# Fitting a minibinder to the strands of a DUF3846 domain

The surface covered by the binder was a largely hydrophobic stretch of β-strands, with a short helix at one end, on a DUF3846 domain-containing protein from Bacillales. It offered both nonpolar side chains and exposed backbone to a helical minibinder of 63 residues.

Target sequence: MNVYAINFNTKTFKIEADVHEIEYNNLDEQYEKLVELLNAEGLDVIDYNDDIAILVDDRGFEKKNNPVFEVKTEDNISCQLAGKLLFVRNIYNEESTDFGSITPQDVFHLKNNLLIALTGVLENTL

Starting binder: MLTKEQAIKVLSTMSSAIQNGVKSEKELYDFIKEGFKDQPELLEEILEYVEDQLEFYKPYLKQ

Folding the sequences together gives this model.
Amino acid sequence: MNVYAINFNTKTFKIEADVHEIEYNNLDEQYEKLVELLNAEGLDVIDYNDDIAILVDDRGFEKKNNPVFEVKTEDNISCQLAGKLLFVRNIYNEESTDFGSITPQDVFHLKNNLLIALTGVLENTL
Amino acid sequence: MLTKEQAIKVLSTMSSAIQNGVKSEKELYDFIKEGFKDQPELLEEILEYVEDQLEFYKPYLKQ
Repeated sequence: MNVYAINFNTKTFKIEADVHEIEYNNLDEQYEKLVELLNAEGLDVIDYNDDIAILVDDRGFEKKNNPVFEVKTEDNISCQLAGKLLFVRNIYNEESTDFGSITPQDVFHLKNNLLIALTGVLENTL
Repeated sequence: MLTKEQAIKVLSTMSSAIQNGVKSEKELYDFIKEGFKDQPELLEEILEYVEDQLEFYKPYLKQ
């Protein structure tokens, strides 16, 4: 699956925005690969809109050197998110919502419309 | 040259410019110049950093 990622590189001082490809054989492996891509142990989900989810480290505010982003959802709800951000597609099934590939059209939409600001970098705290 | 705190403030200001409806690179640079007019000694370095970050922000400008 393709994943659109946004991060702030604290060594180069650059916003990085790239599409990554991950491969998996089942949903447990998908989860592990997504968490690995976040450099995390677990993830939280915030919907940008019905079709696009934002994945983020569920303990991102506990980690030093993580960027802090303010992000607005498509319906204008502001969120503070810490760490690398992953954008994936929501796939609606009968009893679950699964994650699918971000499309080139989704990436184009996000690059033109996502309201995002770097508001800080977490310091050496617990 | 810029500190981490200065870089964050510049990027935050670029995002603010987008949210305030700037429509061109010229308007973006003008917004940055106004936001940092109190620090004229840093302005050249700030504008160089803006140019280095411009790739991420260009799609918003509808060029």

All structures and binding changes described here came from computational prediction, not from measurement.

At the start, the binder's helix 1 set Lys4, Ala7, Ile8 and Leu11 against a patch formed by target Phe8, Phe13, Ile15, Gly120 and Val121. Its helix 3 ran from Tyr49, beside target Phe13, to Tyr60, beside the target's short helix. Each mutant was built on the best design so far, called the reference, and compared with it.

## The binder's N-terminus and the area around target Phe13

The L2E variant showed essentially unchanged predicted binding. Leu2, in the binder's opening loop, had only grazed target Phe13, and glutamate made no lasting contact. Binder Ile8 picked up contacts with target Leu118 and Thr119, without evident benefit. Position 2 seemed peripheral enough to accept a charge, and the edit was not kept.

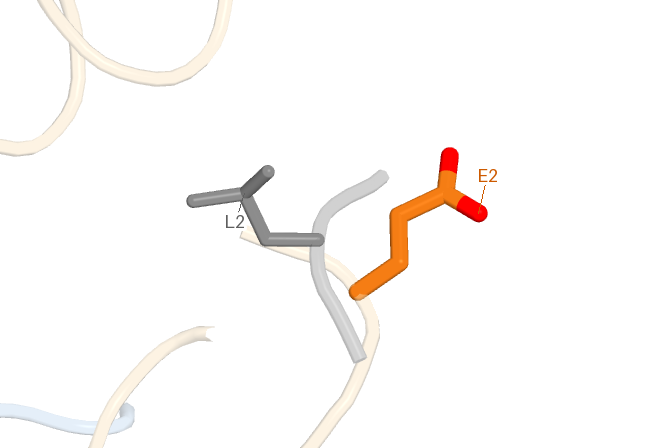
L2E, with the old side chain in gray and the new in orange; target residues, blue in these close-ups, are too distant to appear here. Dashes in these pictures mark polar contacts in a single prediction; the discussion ignores those that don't recur across predictions.

With Y49I, the binder appeared to bind far less tightly in the prediction. Binder Tyr49 had rested against target Phe13 and hydrogen-bonded to its backbone, whereas the mutant could not be placed reliably on the target. Isoleucine is hydrophobic but has neither a ring nor a hydroxyl, so it probably could not replace either interaction.

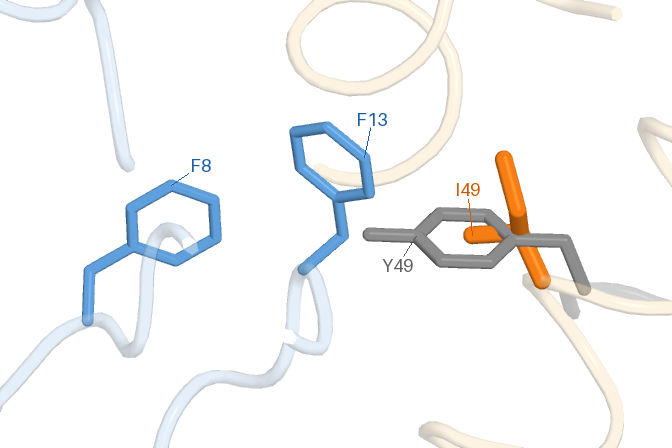
Y49I beside target Phe8 and Phe13.

For mutant S12L+Y49F+D52Q+Q53V, predicted binding was greatly diminished, and no dependable complex emerged. Binder Ser12 and Asp52 had only brushed target Leu118 and Lys14, respectively. Tyr49 and Gln53, however, had hydrogen-bonded to the target backbone, both at Phe13 and Gln53 also at Ile15. Phenylalanine and valine side chains cannot form such bonds, a plausible cause, although no single edit could be blamed. The starting design remained the reference.

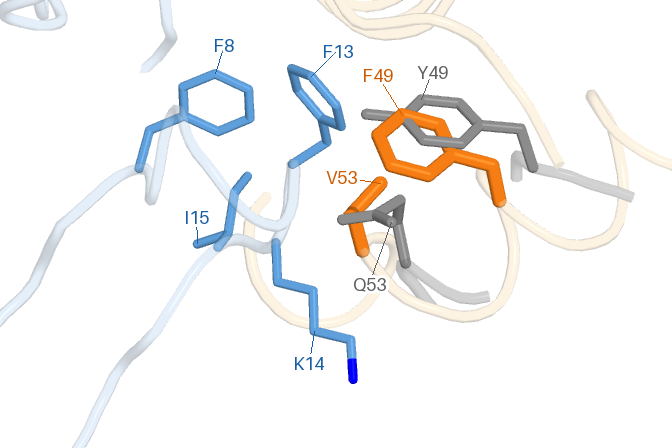
Q53V and Y49F with target Phe8, Phe13, Lys14 and Ile15.

## Along the binder's helix 3

Following Y60K, the predicted affinity for the target increased greatly. Binder Tyr60 had lain against target Asn112, Asn113 and Leu114, with a hydrogen bond to the Leu114 backbone. Lysine kept a bond there and also reached the backbone of target Leu110 and Lys111.

Those residues sit where the target's short helix ends. The last carbonyl oxygens of a helix lack their usual partners and carry partial negative charge, so a flexible, positively charged side chain was probably well suited to capping them. The gain came even though binder Gln53 lost its bond to target Phe13. Y60K was carried forward in the new reference.

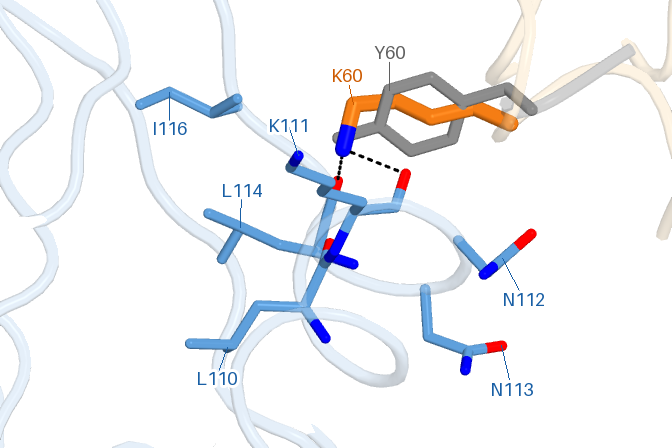
Y60K among target residues Leu110 to Leu114 and Ile116.

Swapped into the reference, T3D+E5D+Q53Y+Q63E severely impaired modelled binding, leaving the binder's position uncertain. Of the binder residues replaced, Thr3 had skimmed target Phe13, Glu5 had sat near the like-charged target Glu123, and Gln63 had no regular partner. Gln53 was the most engaged, touching target Lys14 and bonding to the Ile15 backbone. A bulky tyrosine may not have fitted there, but its effect could not be separated from the others.

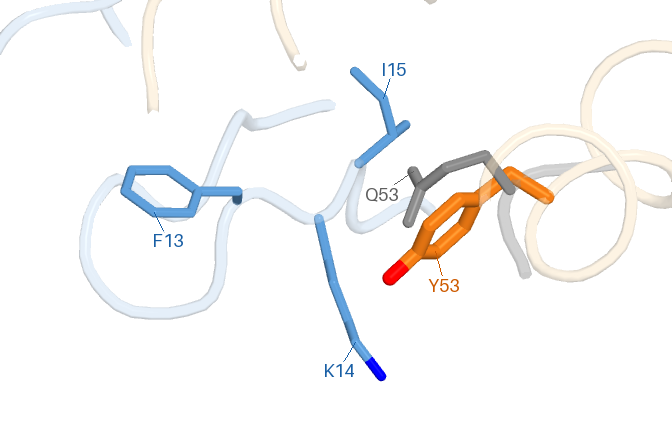
Q53Y next to target Phe13, Lys14 and Ile15.

Relative to the reference, Q53N gave a roughly equivalent binder in the prediction. Asparagine is one carbon shorter than glutamine but ends in the same amide, and it preserved both the contact with target Lys14 and the bond to the Ile15 backbone. A salt bridge between binder Asp52 and target Lys14 disappeared at no apparent cost. The amide seemed to matter more than its exact reach, and the reference kept Gln53.

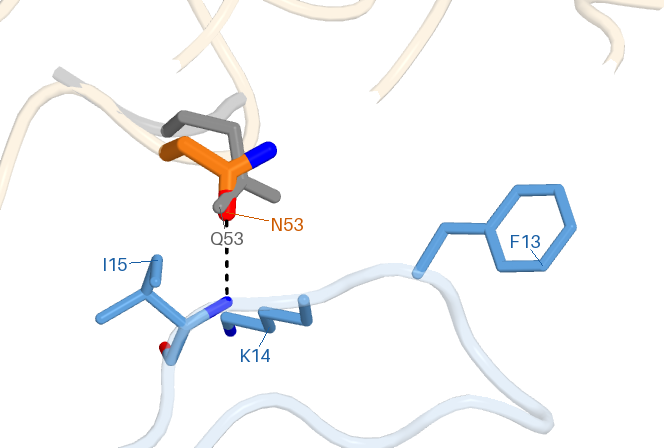
Q53N alongside target Phe13, Lys14 and Ile15.

The E55D variant showed about the same computed binding. Neither acidic side chain engaged the target from this position on helix 3. A salt bridge appeared between binder Lys4 and target Glu123 without improving the outcome, and the edit was set aside.

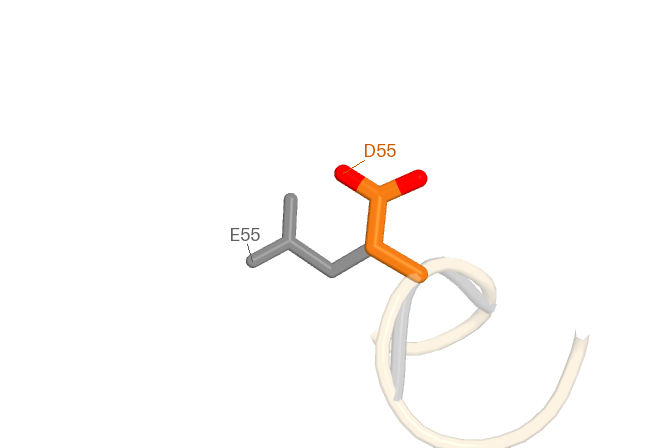
E55D, with no target residue near enough to be drawn.

With Y49V, the binder was predicted to bind less tightly. Valine made no sustained contact, giving up both the ring's fit against target Phe13 and the hydrogen bond to its backbone. New contacts from binder Ile8 to target Phe8 and from binder Gln53 to target Ile15 did not compensate. As with isoleucine, a short aliphatic side chain seemed a poor substitute, though the contacts did not explain why valine cost less. Tyr49 stayed.

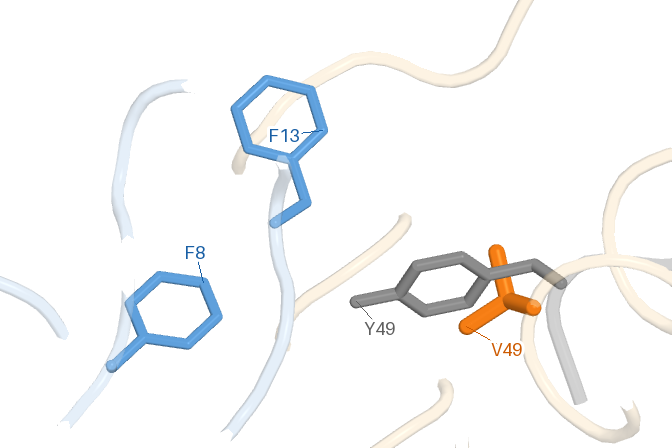
Y49V near target Phe8 and Phe13.

## The faces of both helices and the rim of the interface

For mutant I8T+D52E+Q53E+Y57L, predicted binding was sharply diminished, with no trustworthy placement of the binder. Its Ile8 had covered target Gly120 and Val121, and threonine brought a polar group to that nonpolar spot. On helix 3, the edits lengthened Asp52, the salt-bridge partner of target Lys14, and replaced Tyr57, which had lightly touched target Ile15. Glutamate at 53 also lacked the amide hydrogens that can bond to a backbone carbonyl. Any of these changes could have contributed.

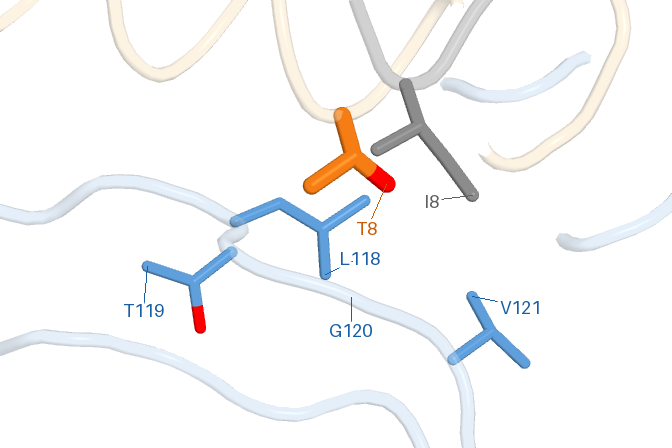
I8T facing target Leu118, Thr119, Gly120 and Val121.

Following I8Y+L11Y+D52Q+Y57V, the computed affinity decreased steeply, and the complex could not be modelled with assurance. Binder Leu11 had nestled against target Phe8 and Ile15, about one helical turn from Ile8. Tyrosines at both positions may have crowded this face of helix 1. The mutant also lost the charge of Asp52 and the ring of Tyr57, so crowding was only one candidate explanation.

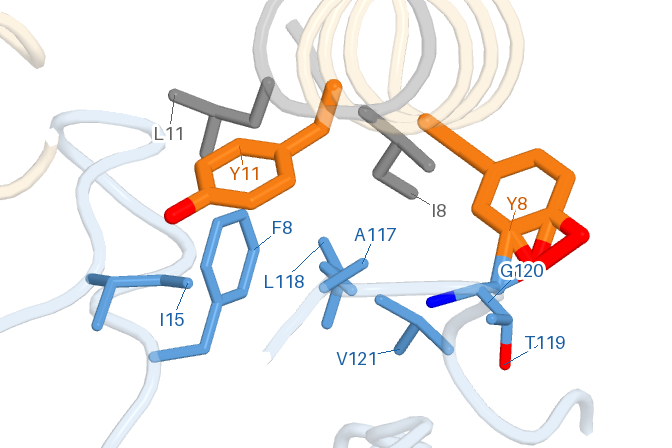
L11Y and I8Y with target Phe8, Ile15 and Ala117 to Val121.

Introduced into the reference, Q19L+Q53M+K60Q+Q63E badly impaired predicted binding and left no convincing arrangement of the two proteins. Binder Gln19 and Gln63 had held no stable contacts. The other edits struck residues that bonded to the target backbone: methionine removed the amide at 53, and glutamine removed the positive charge at 60. These were the likelier causes, though neither was tested alone.

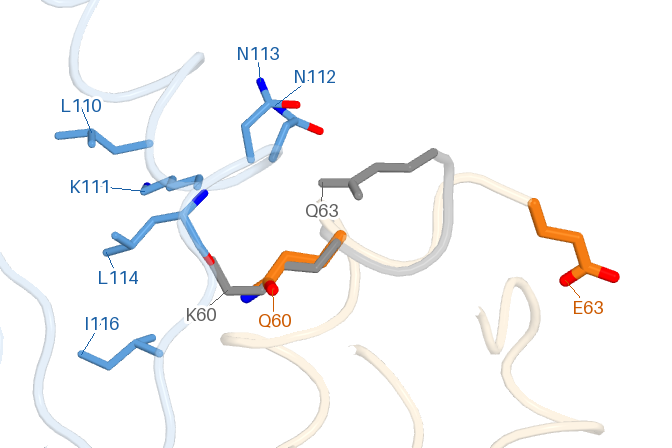
K60Q and Q63E, with the mutant laid onto the earlier design's pose, beside target Leu110 to Leu114 and Ile116.

Compared with the reference, Q63N made for a similar binder in the model. Neither amide, at the binder's C-terminus, held on to the target, so shortening the side chain had little to disturb. The edit was not retained.

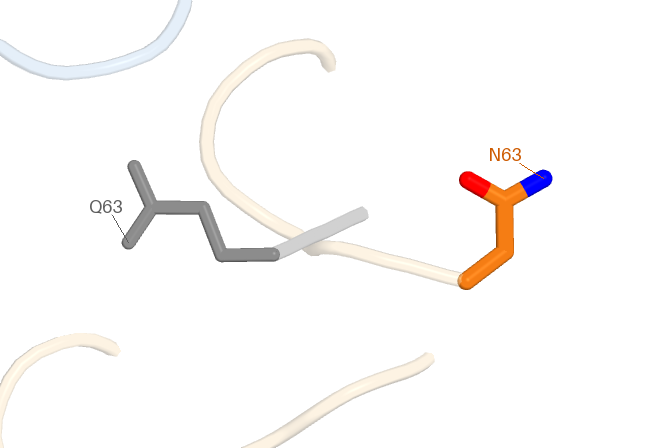
Q63N, with the old binder laid onto the new pose and no target residue close enough to show.

The I18Y variant showed greatly reduced predicted binding. Binder Ile18, on helix 1, had made only glancing contact with target Leu115, yet the tyrosine mutant found no reliable position. So light a contact did not explain so large a loss. The ring may have clashed with the target or disturbed the binder's own fold. The reference still differed from the start by Y60K alone.

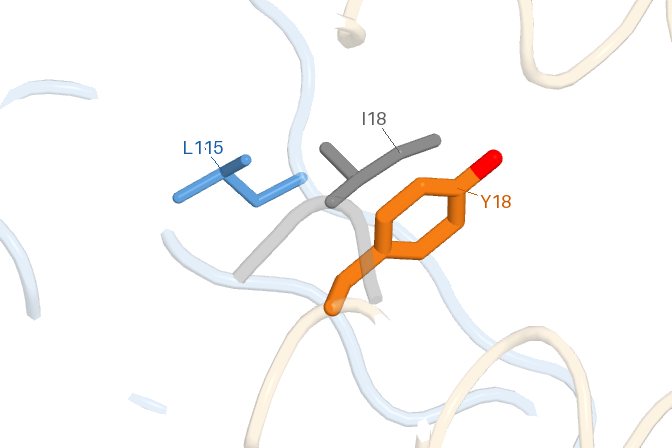
I18Y beside target Leu115.

## The hydrophobic patch and the C-terminal side

With M1G+K4L+I8V+Q53N, the binder appeared in the prediction to bind more tightly. Binder Lys4 had touched target Phe13, while leucine reached Phe8 and Val121 as well, in keeping with a nonpolar side chain suiting this patch. At position 8, the smaller valine met target Leu118 in place of Gly120 and Val121. Position 1 stayed clear of the target.

Binder Asn53 kept the bond to the target Ile15 backbone, although both it and Asp52 lost their contacts with target Lys14. Because Q53N alone had been neutral, the helix 1 edits were the likelier source of the gain, but neither was isolated. All four edits passed into the new reference.

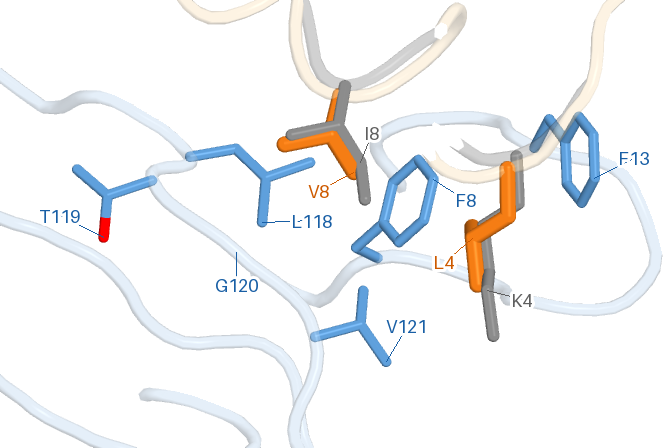
I8V and K4L against target Phe8, Phe13 and Leu118 to Val121.

For mutant Q63N, built this time on the updated reference, predicted binding was preserved. Binder Gln63 had now been touching target Asn112, and the shorter asparagine let that contact go. The contact evidently contributed little, and the reference kept its glutamine.

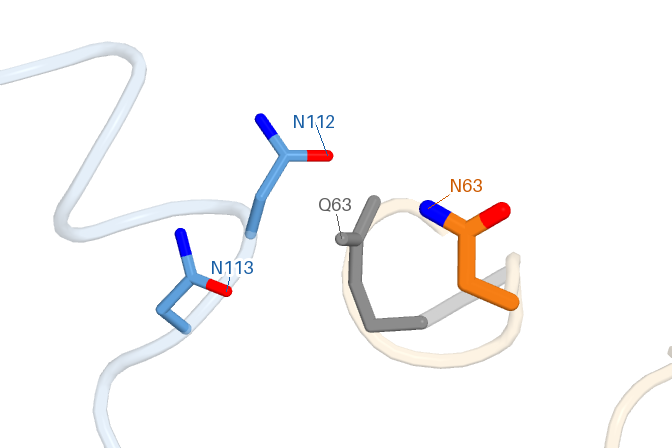
Q63N near target Asn112 and Asn113.

Following Y57F, the expected affinity decreased. Binder Tyr57 had only just reached target Ile15, and phenylalanine settled against it more fully, so the contacts did not account for the loss. The missing hydroxyl may have helped to organize the binder or its exposure to water. Tyr57 was retained.

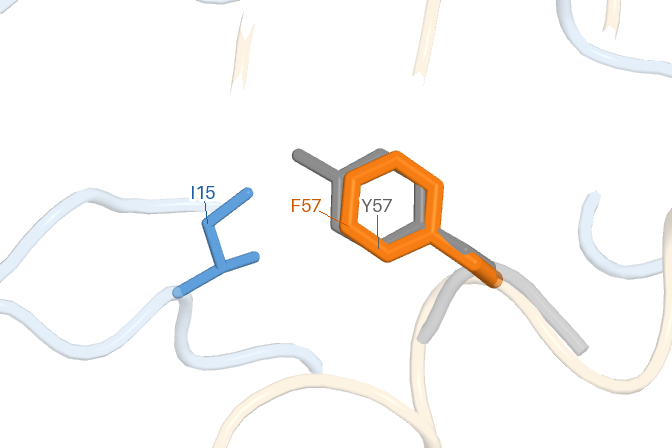
Y57F beside target Ile15.

Placed in the reference, S12E+F56V+P59K+K60E strongly impaired predicted binding, and the binder adopted a different pose. Its Phe56 had spanned target Ile6, Ile15, Ala17 and Ile116, but valine ended up at Phe8, Gly120 and Val121. Binder Glu60 lay against target Phe13, away from the backbone that lysine had held. Position 59 traded target Lys111 and Asn112 for a salt bridge with Glu123, and position 12 moved from near target Leu118 to Lys14.

Shrinking the ring at 56 and reversing the charge at 60 plausibly undid the original fit, though the four edits could not be disentangled. None was kept.

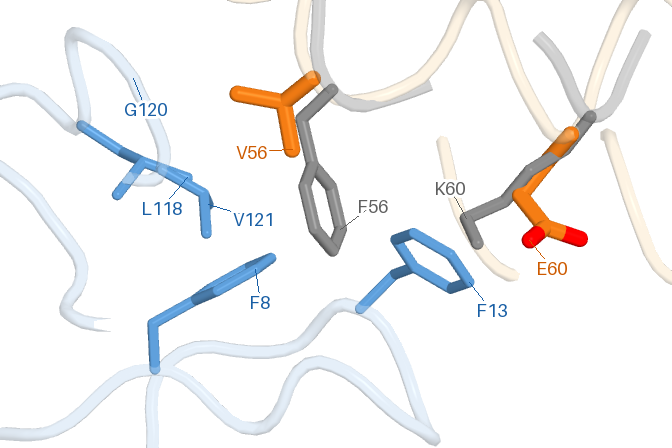
F56V and K60E, with the old binder laid onto the new pose, near target Phe8, Phe13, Leu118, Gly120 and Val121.

## The complex as a whole

The best design overall carried M1G+K4L+I8V+Q53N+Y60K. It was predicted to bind far better than the starting binder, and its interface was modelled with confidence.

Final binder: GLTLEQAVKVLSTMSSAIQNGVKSEKELYDFIKEGFKDQPELLEEILEYVEDNLEFYKPKLKQ

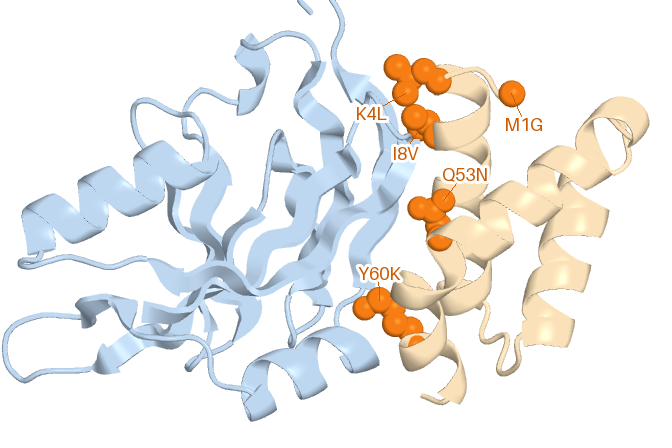
The whole final complex, with the target in pale blue, the binder in pale orange and side chains that differ from the start as orange spheres.

The predictions favored a binder that combined hydrophobic cover with hydrogen bonds to the target's backbone. On helix 1, small to medium nonpolar side chains at positions 4, 7, 8 and 11 covered target Phe8, Phe13, Ile15, Leu118 and Val121, while binder Ser15 bonded to the backbone of target Ile116. On helix 3, the favored residues were tyrosine at 49 for target Phe13, an amide at 53 for the target Ile15 backbone and, most clearly, lysine at 60 for the end of the target's short helix. Binder Phe56 supplied broad hydrophobic contact, though it was never edited alone.

The predictions argued against isoleucine or valine at binder position 49, tyrosine at 18 and phenylalanine in place of Tyr57. Less certainly, since these edits came only in groups, they disfavored tyrosines at 8 and 11, threonine at 8, a small residue at 56, and loss of the amide at 53 or the positive charge at 60. The edits at positions 2, 55 and 63 that were tried alone made little difference, as did salt bridges at the rim.